Side-chain swaps in a minibinder against a SpoIIAA-like protein

The target is a SpoIIAA-like protein from Bacteroidia: MELYKDQNVVLRYDDERKELLQVWSGFVPAALFRVIIDISTEFIAKNNVDSLISDVTEQKVVSPDDAQYAASALPEMMQYGLKVMAFVIPKDVFTRLSLKKFSDFGRDKPIGYFNSLPEARQWIKVLLDTPVNKTSGEELP

The starting design is a three-helix minibinder of 63 residues: MDFLELLKEFVEETDDKDDIEIVIYLLRFFLAVAKASADDEDIEEIEEEIEKLEKELEEKLKQ

The site combines target helix residues such as A67, A71, L74 and L97 with strand residues M85, F87, I111 and Y113, making a largely hydrophobic surface bordered by charged side chains. In the starting design, binder helix 2 lies along it, presenting I22, Y25, L26, F29, F30 and V33. Binder helix 1 sits beside target R96, L97, K100 and F105.

Every structure and effect described here is computed by a prediction model, and none is measured. Swaps are always in the binder, and each mutant is built on and compared with the best design so far.

1. Basically, F10E+E13R pushes predicted binding downward. On binder helix 1, F10 rests against target R96 and L97, while E13 forms a salt bridge with target K100. The mutant cannot be placed on the target with confidence. A charge replacing a hydrophobic ring could be responsible, as could an arginine facing a lysine, but the two swaps arrive together and cannot be judged separately.

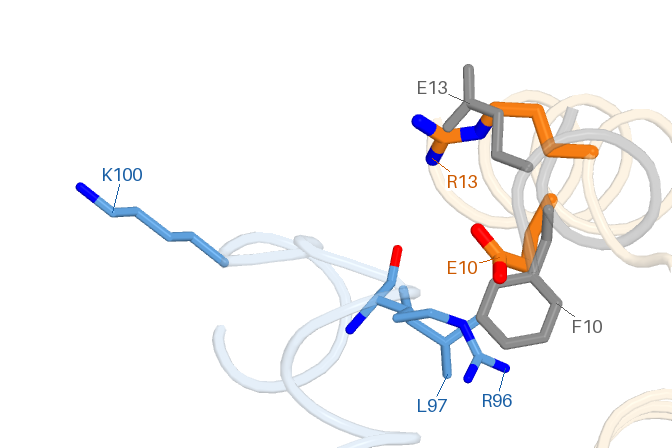
F10E+E13R beside target R96, L97 and K100, with old side chains in gray, new ones in orange and target residues in blue. Each close-up shows one of several predicted models, with close polar atoms joined by dashes; the text goes by what most predictions agree on, which may be fewer bonds.

2. The sequence containing Y25F+A34Y is predicted to bind the target more loosely. Both positions are on binder helix 2, where Y25 lies against target V62, A67 and F87 and A34 only grazes target K109. No reliable complex emerges for the mutant. The hydroxyl at position 25 may matter, or a tyrosine may be too large for the space an alanine occupied.

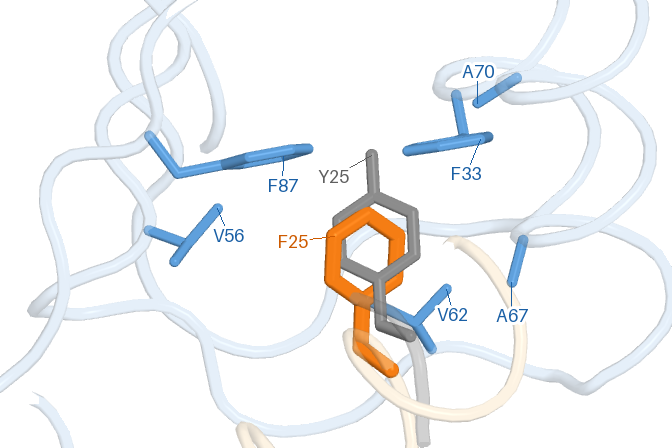
Y25F among target F33, V56, V62, A67, A70 and F87.

3. For the D15E+E54L variant, the predicted verdict is an equivalent binder. Binder position 15, in a loop, has no lasting target contact with either side chain, and on helix 3 the leucine gives up only a glancing touch between E54 and target P64. Elsewhere, binder D18 gains a salt bridge to target K60 while binder E9 and E13 lose theirs to target K100, which suggests that these pairings at the rim are replaceable. The starting design stays in place.

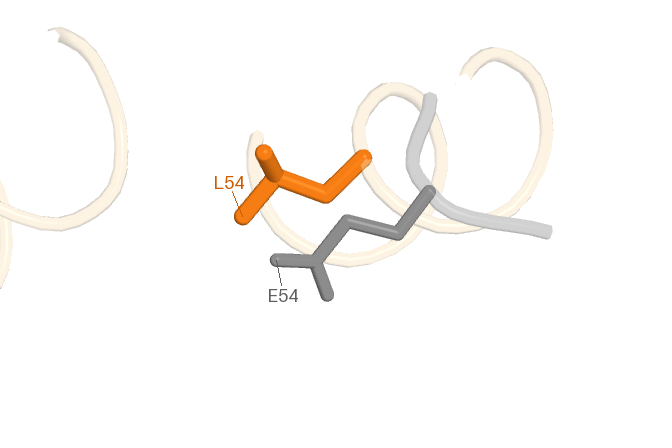
E54L, with the old binder laid onto the new pose and no target residue near enough to draw.

4. Should I22N be adopted, the target is expected to be held more weakly. I22, early in binder helix 2, nestles against target V56 and P90, and with asparagine there the model finds no convincing way to dock the binder. Asparagine is not much smaller, but its amide needs hydrogen-bond partners that those nonpolar side chains cannot offer. The likely lesson is that this spot needs a hydrophobic residue.

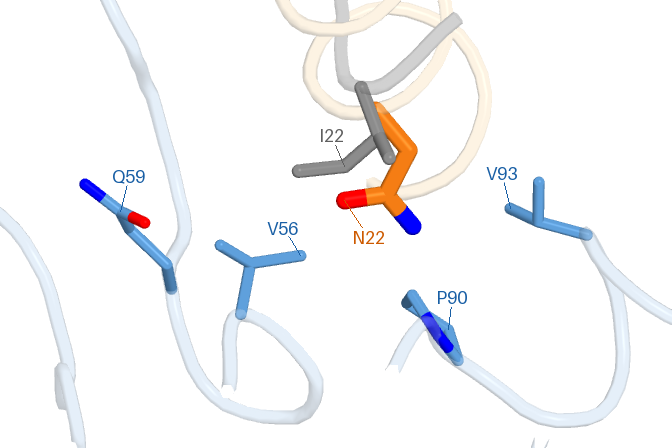
I22N, with the mutant laid onto the earlier design's pose, near target V56, Q59, P90 and V93.

5. The predicted consequence of E21Y+R28Y for complex formation is a gain. On binder helix 2, E21 touches target V61, whereas Y21 covers both V61 and P64. Binder R28 touches target A67, whereas Y28 spreads over target P64, A67 and Q68 and hydrogen bonds to Q68. The two tyrosines thus flank a proline, whose ring is a good partner for aromatic faces. That plausibly outweighs a few contacts lost elsewhere, though neither swap can claim the gain alone. Both are carried forward in the best design so far.

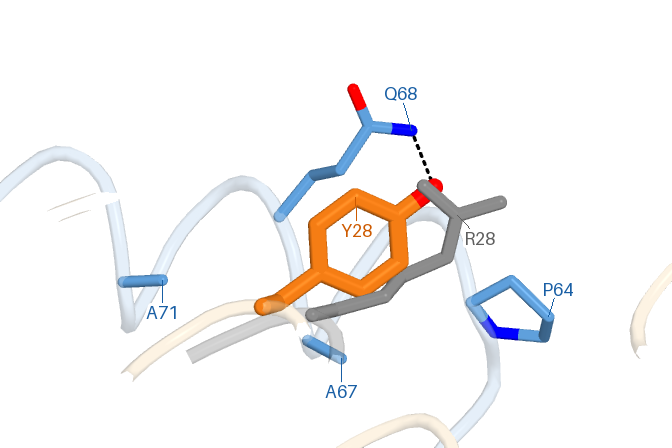
R28Y next to target P64, A67, Q68 and A71.

6. Basically, F10I moves predicted binding neither up nor down. Binder F10 lies against target V93, R96 and L97, while I10 meets target F102 in a shifted pose. Binder D19 picks up a salt bridge with target R96, and binder I22 trades target P90 for I89. The interface seems able to rearrange around a smaller hydrophobic residue on helix 1 without profiting from it, and F10 stays.

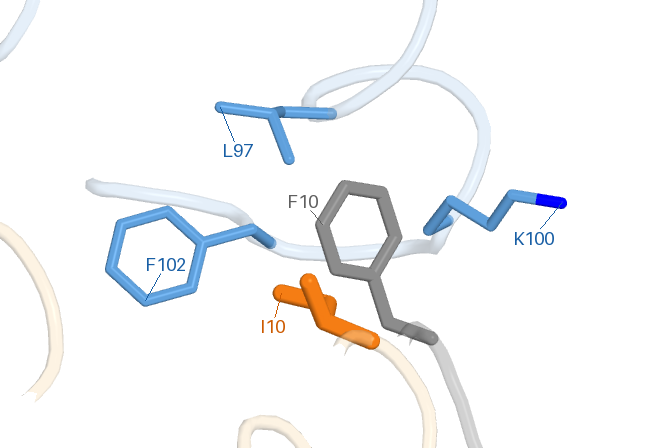
F10I, with the old binder laid onto the new pose, near target L97, K100 and F102.

7. The sequence containing I24K binds the target more loosely in the prediction. I24, on binder helix 2, is another residue leaning on target P64, and the lysine finds no stable partner on the target. Binder E54 also loses touch with that proline, and binder I22 with target P90. A flexible, charged side chain probably makes a poorer wall around target P64 than a compact hydrophobic one.

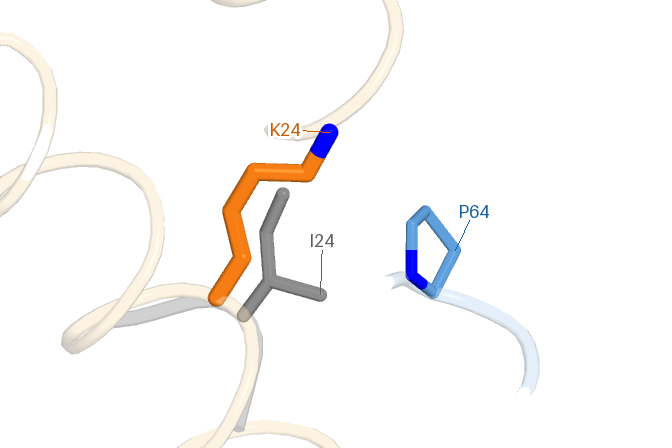
I24K beside target P64.

8. For F10V+F29Y, the computed verdict is a binder of about equal strength. On helix 2, Y29 keeps the same target partners as F29: A70, A71, L74, M85, F87 and I111. Binder V10 keeps target L97, lets go of V93 and R96, and reaches F102. The pose shifts much as it does with F10I. An added hydroxyl at position 29 appears tolerable, at least in this pairing, perhaps because the ring still covers the same hydrophobic patch. Neither swap is kept.

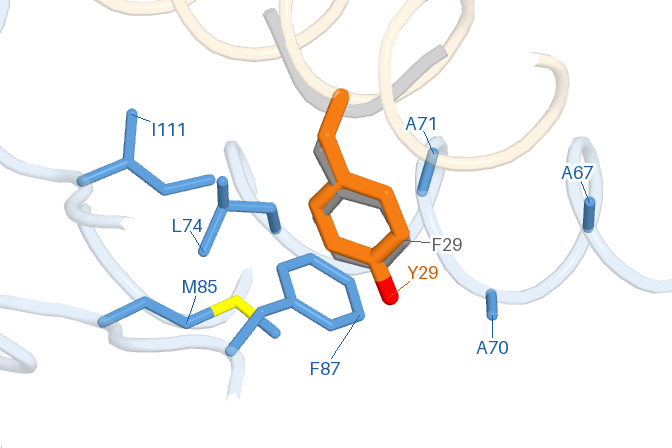
F29Y among target A70, A71, L74, M85, F87 and I111.

9. Should A36M be adopted, the target is predicted to be held more tightly. In the best design so far, A36 sits at the far end of binder helix 2 without a consistent target contact. Methionine reaches target L74, P75 and M78, although binder A32 slips off target A71. A long, flexible, nonpolar side chain apparently extends the interface onto a hydrophobic patch that alanine is too short to cover. M36 is carried forward with Y21 and Y28.

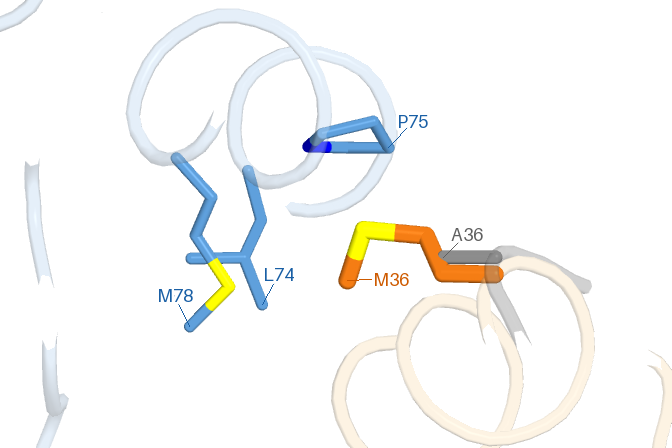
A36M with target L74, P75 and M78.

10. E49W makes no real difference to predicted complex formation. E49, on binder helix 3, forms a salt bridge with target K100, and the tryptophan loses it without settling against anything else on the target. Once again a bridge to that lysine looks dispensable, and a large ring seems to add nothing without a surface to lie on. The swap is dropped.

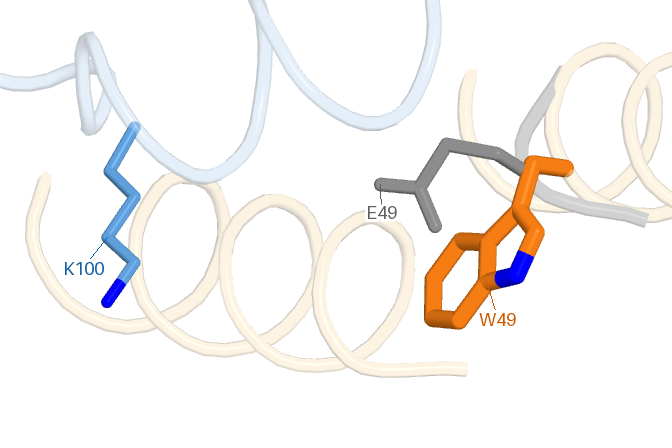
E49W near target K100.

11. Basically, M36F pushes modelled binding downward. The phenylalanine still touches target P75 and M78 but misses L74, which methionine reaches. Contacts regained between binder F3 and target F105, and between binder A32 and target A71, do not make up the difference. Since methionine beats both alanine and phenylalanine here, the patch probably rewards a side chain that is long and can also bend to fit.

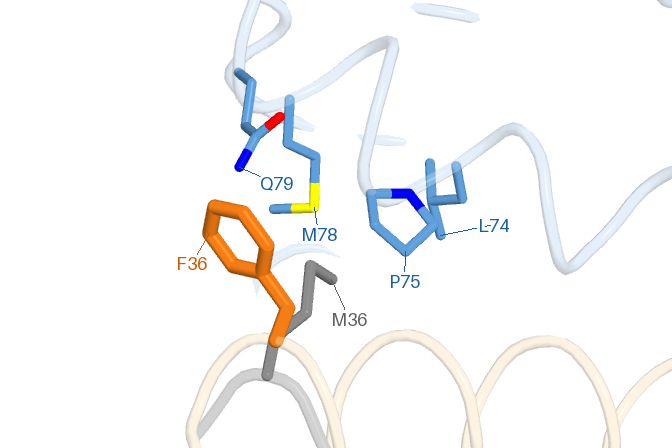
M36F with target L74, P75, M78 and Q79.

12. The sequence containing Y28R is expected to bind the target more loosely. This restores the starting residue while leaving binder Y21 in place, so it isolates a contribution from Y28. The contacts alone do not explain the loss: arginine also touches and hydrogen bonds to target Q68, and even adds A67. One possibility is that a rigid ring fits this shallow surface at less cost than a flexible, charged chain.

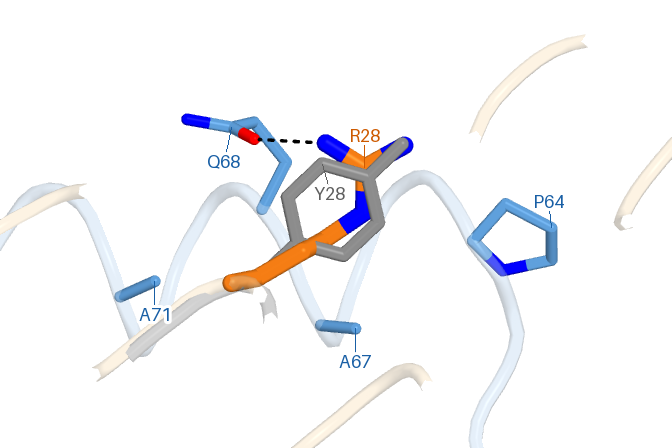
Y28R next to target P64, A67, Q68 and A71.

13. For the Y28F+I46V variant, the predicted verdict is a greatly impaired binder. Binder F28 lies over target P64, A67 and Q68 but has no hydroxyl to hydrogen bond with Q68. On helix 3, V46 loses the faint contact I46 makes with target F105, and binder F30 comes away from target Y113. The missing hydrogen bond may contribute, although Y28R shows that the bond is not sufficient. Shortening I46 could also disturb the binder's own packing, so the large drop cannot be pinned on either swap.

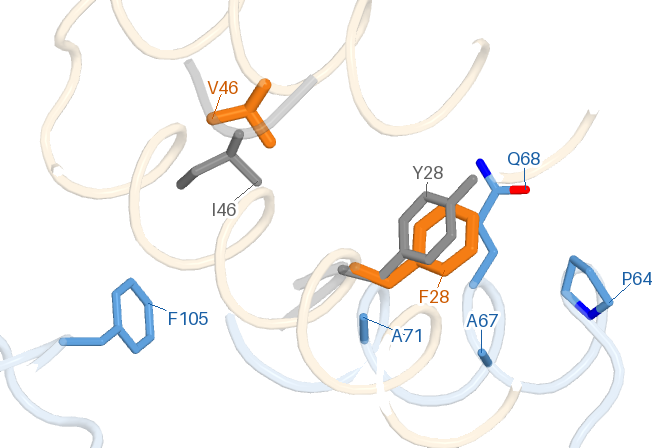
Y28F+I46V with target P64, A67, Q68, A71 and F105.

14. Should V33A be adopted, the target is expected to be held about equally tightly. V33, on binder helix 2, touches target K109, P110 and I111, and alanine retains only K109. Binder F29 and F30 also lose target I111 and Y113, respectively. Meanwhile binder F3, L7 and A32 pick up target F105, F102 and A71, in that order, which may compensate. V33 stays, though its bulk does not seem essential.

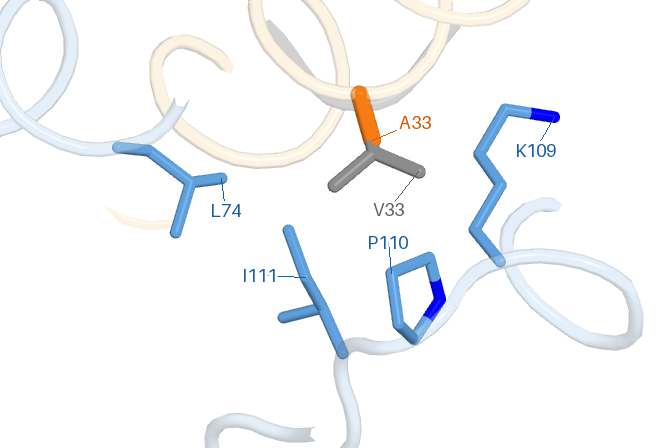
V33A beside target L74, K109, P110 and I111.

15. The computed consequence of L4F for complex formation is essentially no difference. Neither leucine nor phenylalanine at this position on binder helix 1 keeps up a contact with the target. As with E49W, extra aromatic surface presumably has nothing to work with, and L4 is retained.

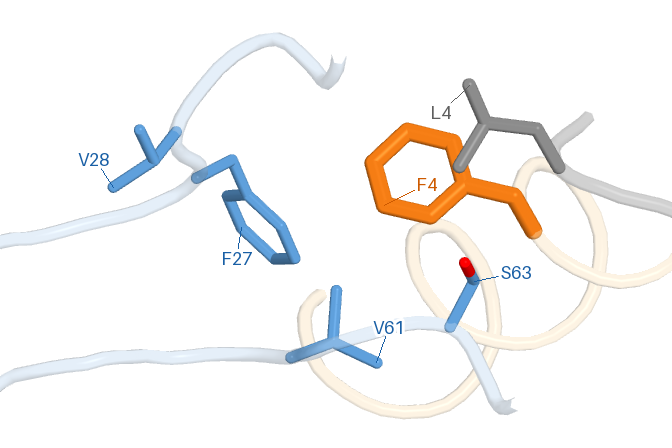
L4F with target F27, V28, V61 and S63.

16. Basically, Y25F+L26Y sends predicted binding downward. Binder Y25 reaches target F33, V56, V62, A67 and F87, and F25 loses the first two. Next door, binder L26 touches target F87 and I89, whereas Y26 touches I89 and Y113. The pose shifts, and binder I22 leaves target P90. A bulky ring at position 26 may be levering helix 2 out of place. Y25F has now appeared in two mutants with weaker predicted binding, which makes it suspect, but in neither does it appear alone.

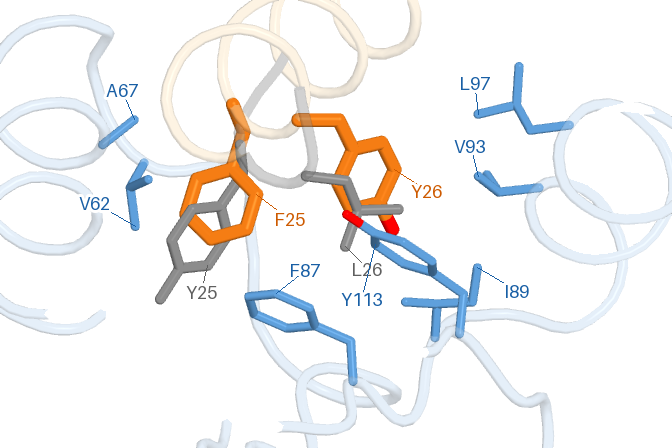
Y25F+L26Y among target V62, A67, F87, I89 and Y113.

17. The sequence containing L7Y+Y28S is modelled as binding the target more loosely. Position 7 on binder helix 1 has no persistent target contact before or after. Binder S28 touches only target A67, giving up the packing and hydrogen bond that Y28 makes with target Q68, and binder M36 loses target L74. Serine being too short would fit the other results at position 28, though an indirect effect of L7Y cannot be excluded.

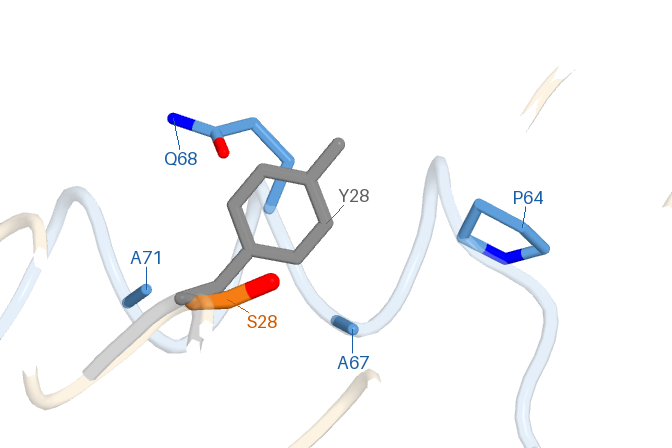
Y28S next to target P64, A67, Q68 and A71.

18. For the D42E variant, the predicted verdict is an improved binder. D42, on binder helix 3, only brushes target F105 and K109, while E42 forms a salt bridge with K109. The charge is unchanged, so the extra methylene probably supplies the reach needed to pair with the lysine. Other contacts move too: binder D19 bridges to target R96, binder L57 meets target P64, and binder Y25 leaves target F33 and V56. E42 joins Y21, Y28 and M36 in the best design so far.

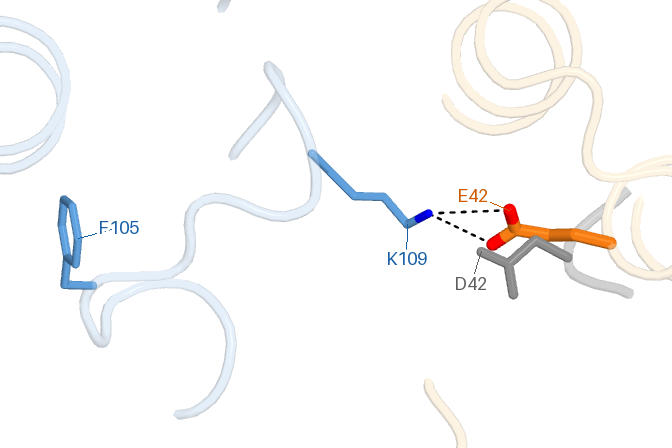
D42E beside target F105 and K109.

19. Should L26I be adopted, the target is predicted to be held more tightly. In the middle of binder helix 2, L26 rests on target F87, while I26 rests on target Y113. Binder Y21 adds target S63, target L74 passes from binder M36 to F29, and binder V33 loses target I111. Touching target Y113 is unlikely to be the whole reason, since Y26 does so too in a mutant that fares worse. More plausibly, moving the branch point without adding bulk lets the helix seat better. I26 is kept.

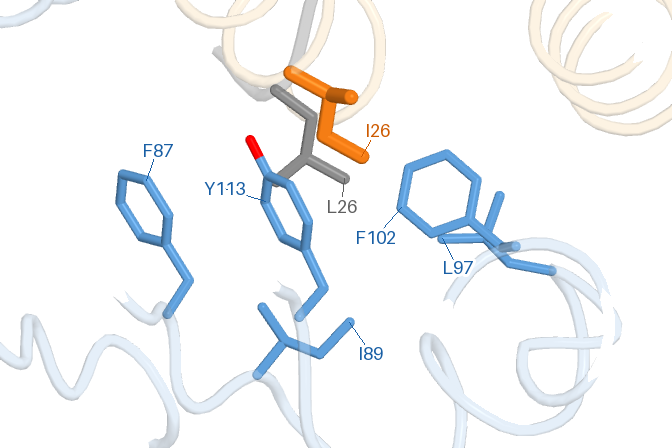
L26I among target F87, I89, L97, F102 and Y113.

The best design overall carries E21Y+L26I+R28Y+A36M+D42E. It is predicted to bind far better than the starting design, and its interface is modelled with confidence.

Its sequence is: MDFLELLKEFVEETDDKDDIYIVIYILYFFLAVAKMSADDEEIEEIEEEIEKLEKELEEKLKQ

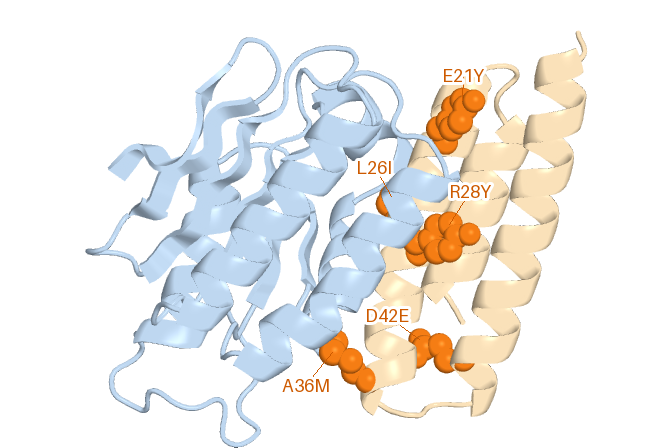
The whole final complex, with the target in pale blue, the binder in pale orange and the side chains that differ from the start as orange spheres.

For this target, the predictions favor a binder whose helix 2 presents a long hydrophobic face. At its center, binder Y25 covers target V62, A67 and F87, an aromatic ring at binder position 29 covers the patch around target L74, M85 and I111, and binder I26 and F30 meet target Y113. Isoleucine is preferred to leucine at position 26, and to the polar or charged residues tried at positions 22 and 24.

Toward one end of that helix, the predictions favor surrounding target P64 with binder Y21, I24 and Y28, the last offering both a ring and a hydroxyl beside target Q68. At the other end, they favor a flexible methionine at binder position 36 against target P75 and M78. On helix 3, a glutamate at position 42 is long enough to pair with target K109, whereas salt bridges to target K100 appear optional.

The changes to avoid, on these predictions, are asparagine at binder position 22, lysine at 24, arginine at 28 and phenylalanine at 36. Changing the charges at 10 and 13, removing the hydroxyl at 25, putting tyrosine at 26, and putting phenylalanine or serine at 28 also look risky, though that evidence comes only from paired swaps. Smaller hydrophobic residues are tolerated at binder positions 10 and 33, and large rings that find no target surface, as at 4 and 49, bring no predicted gain.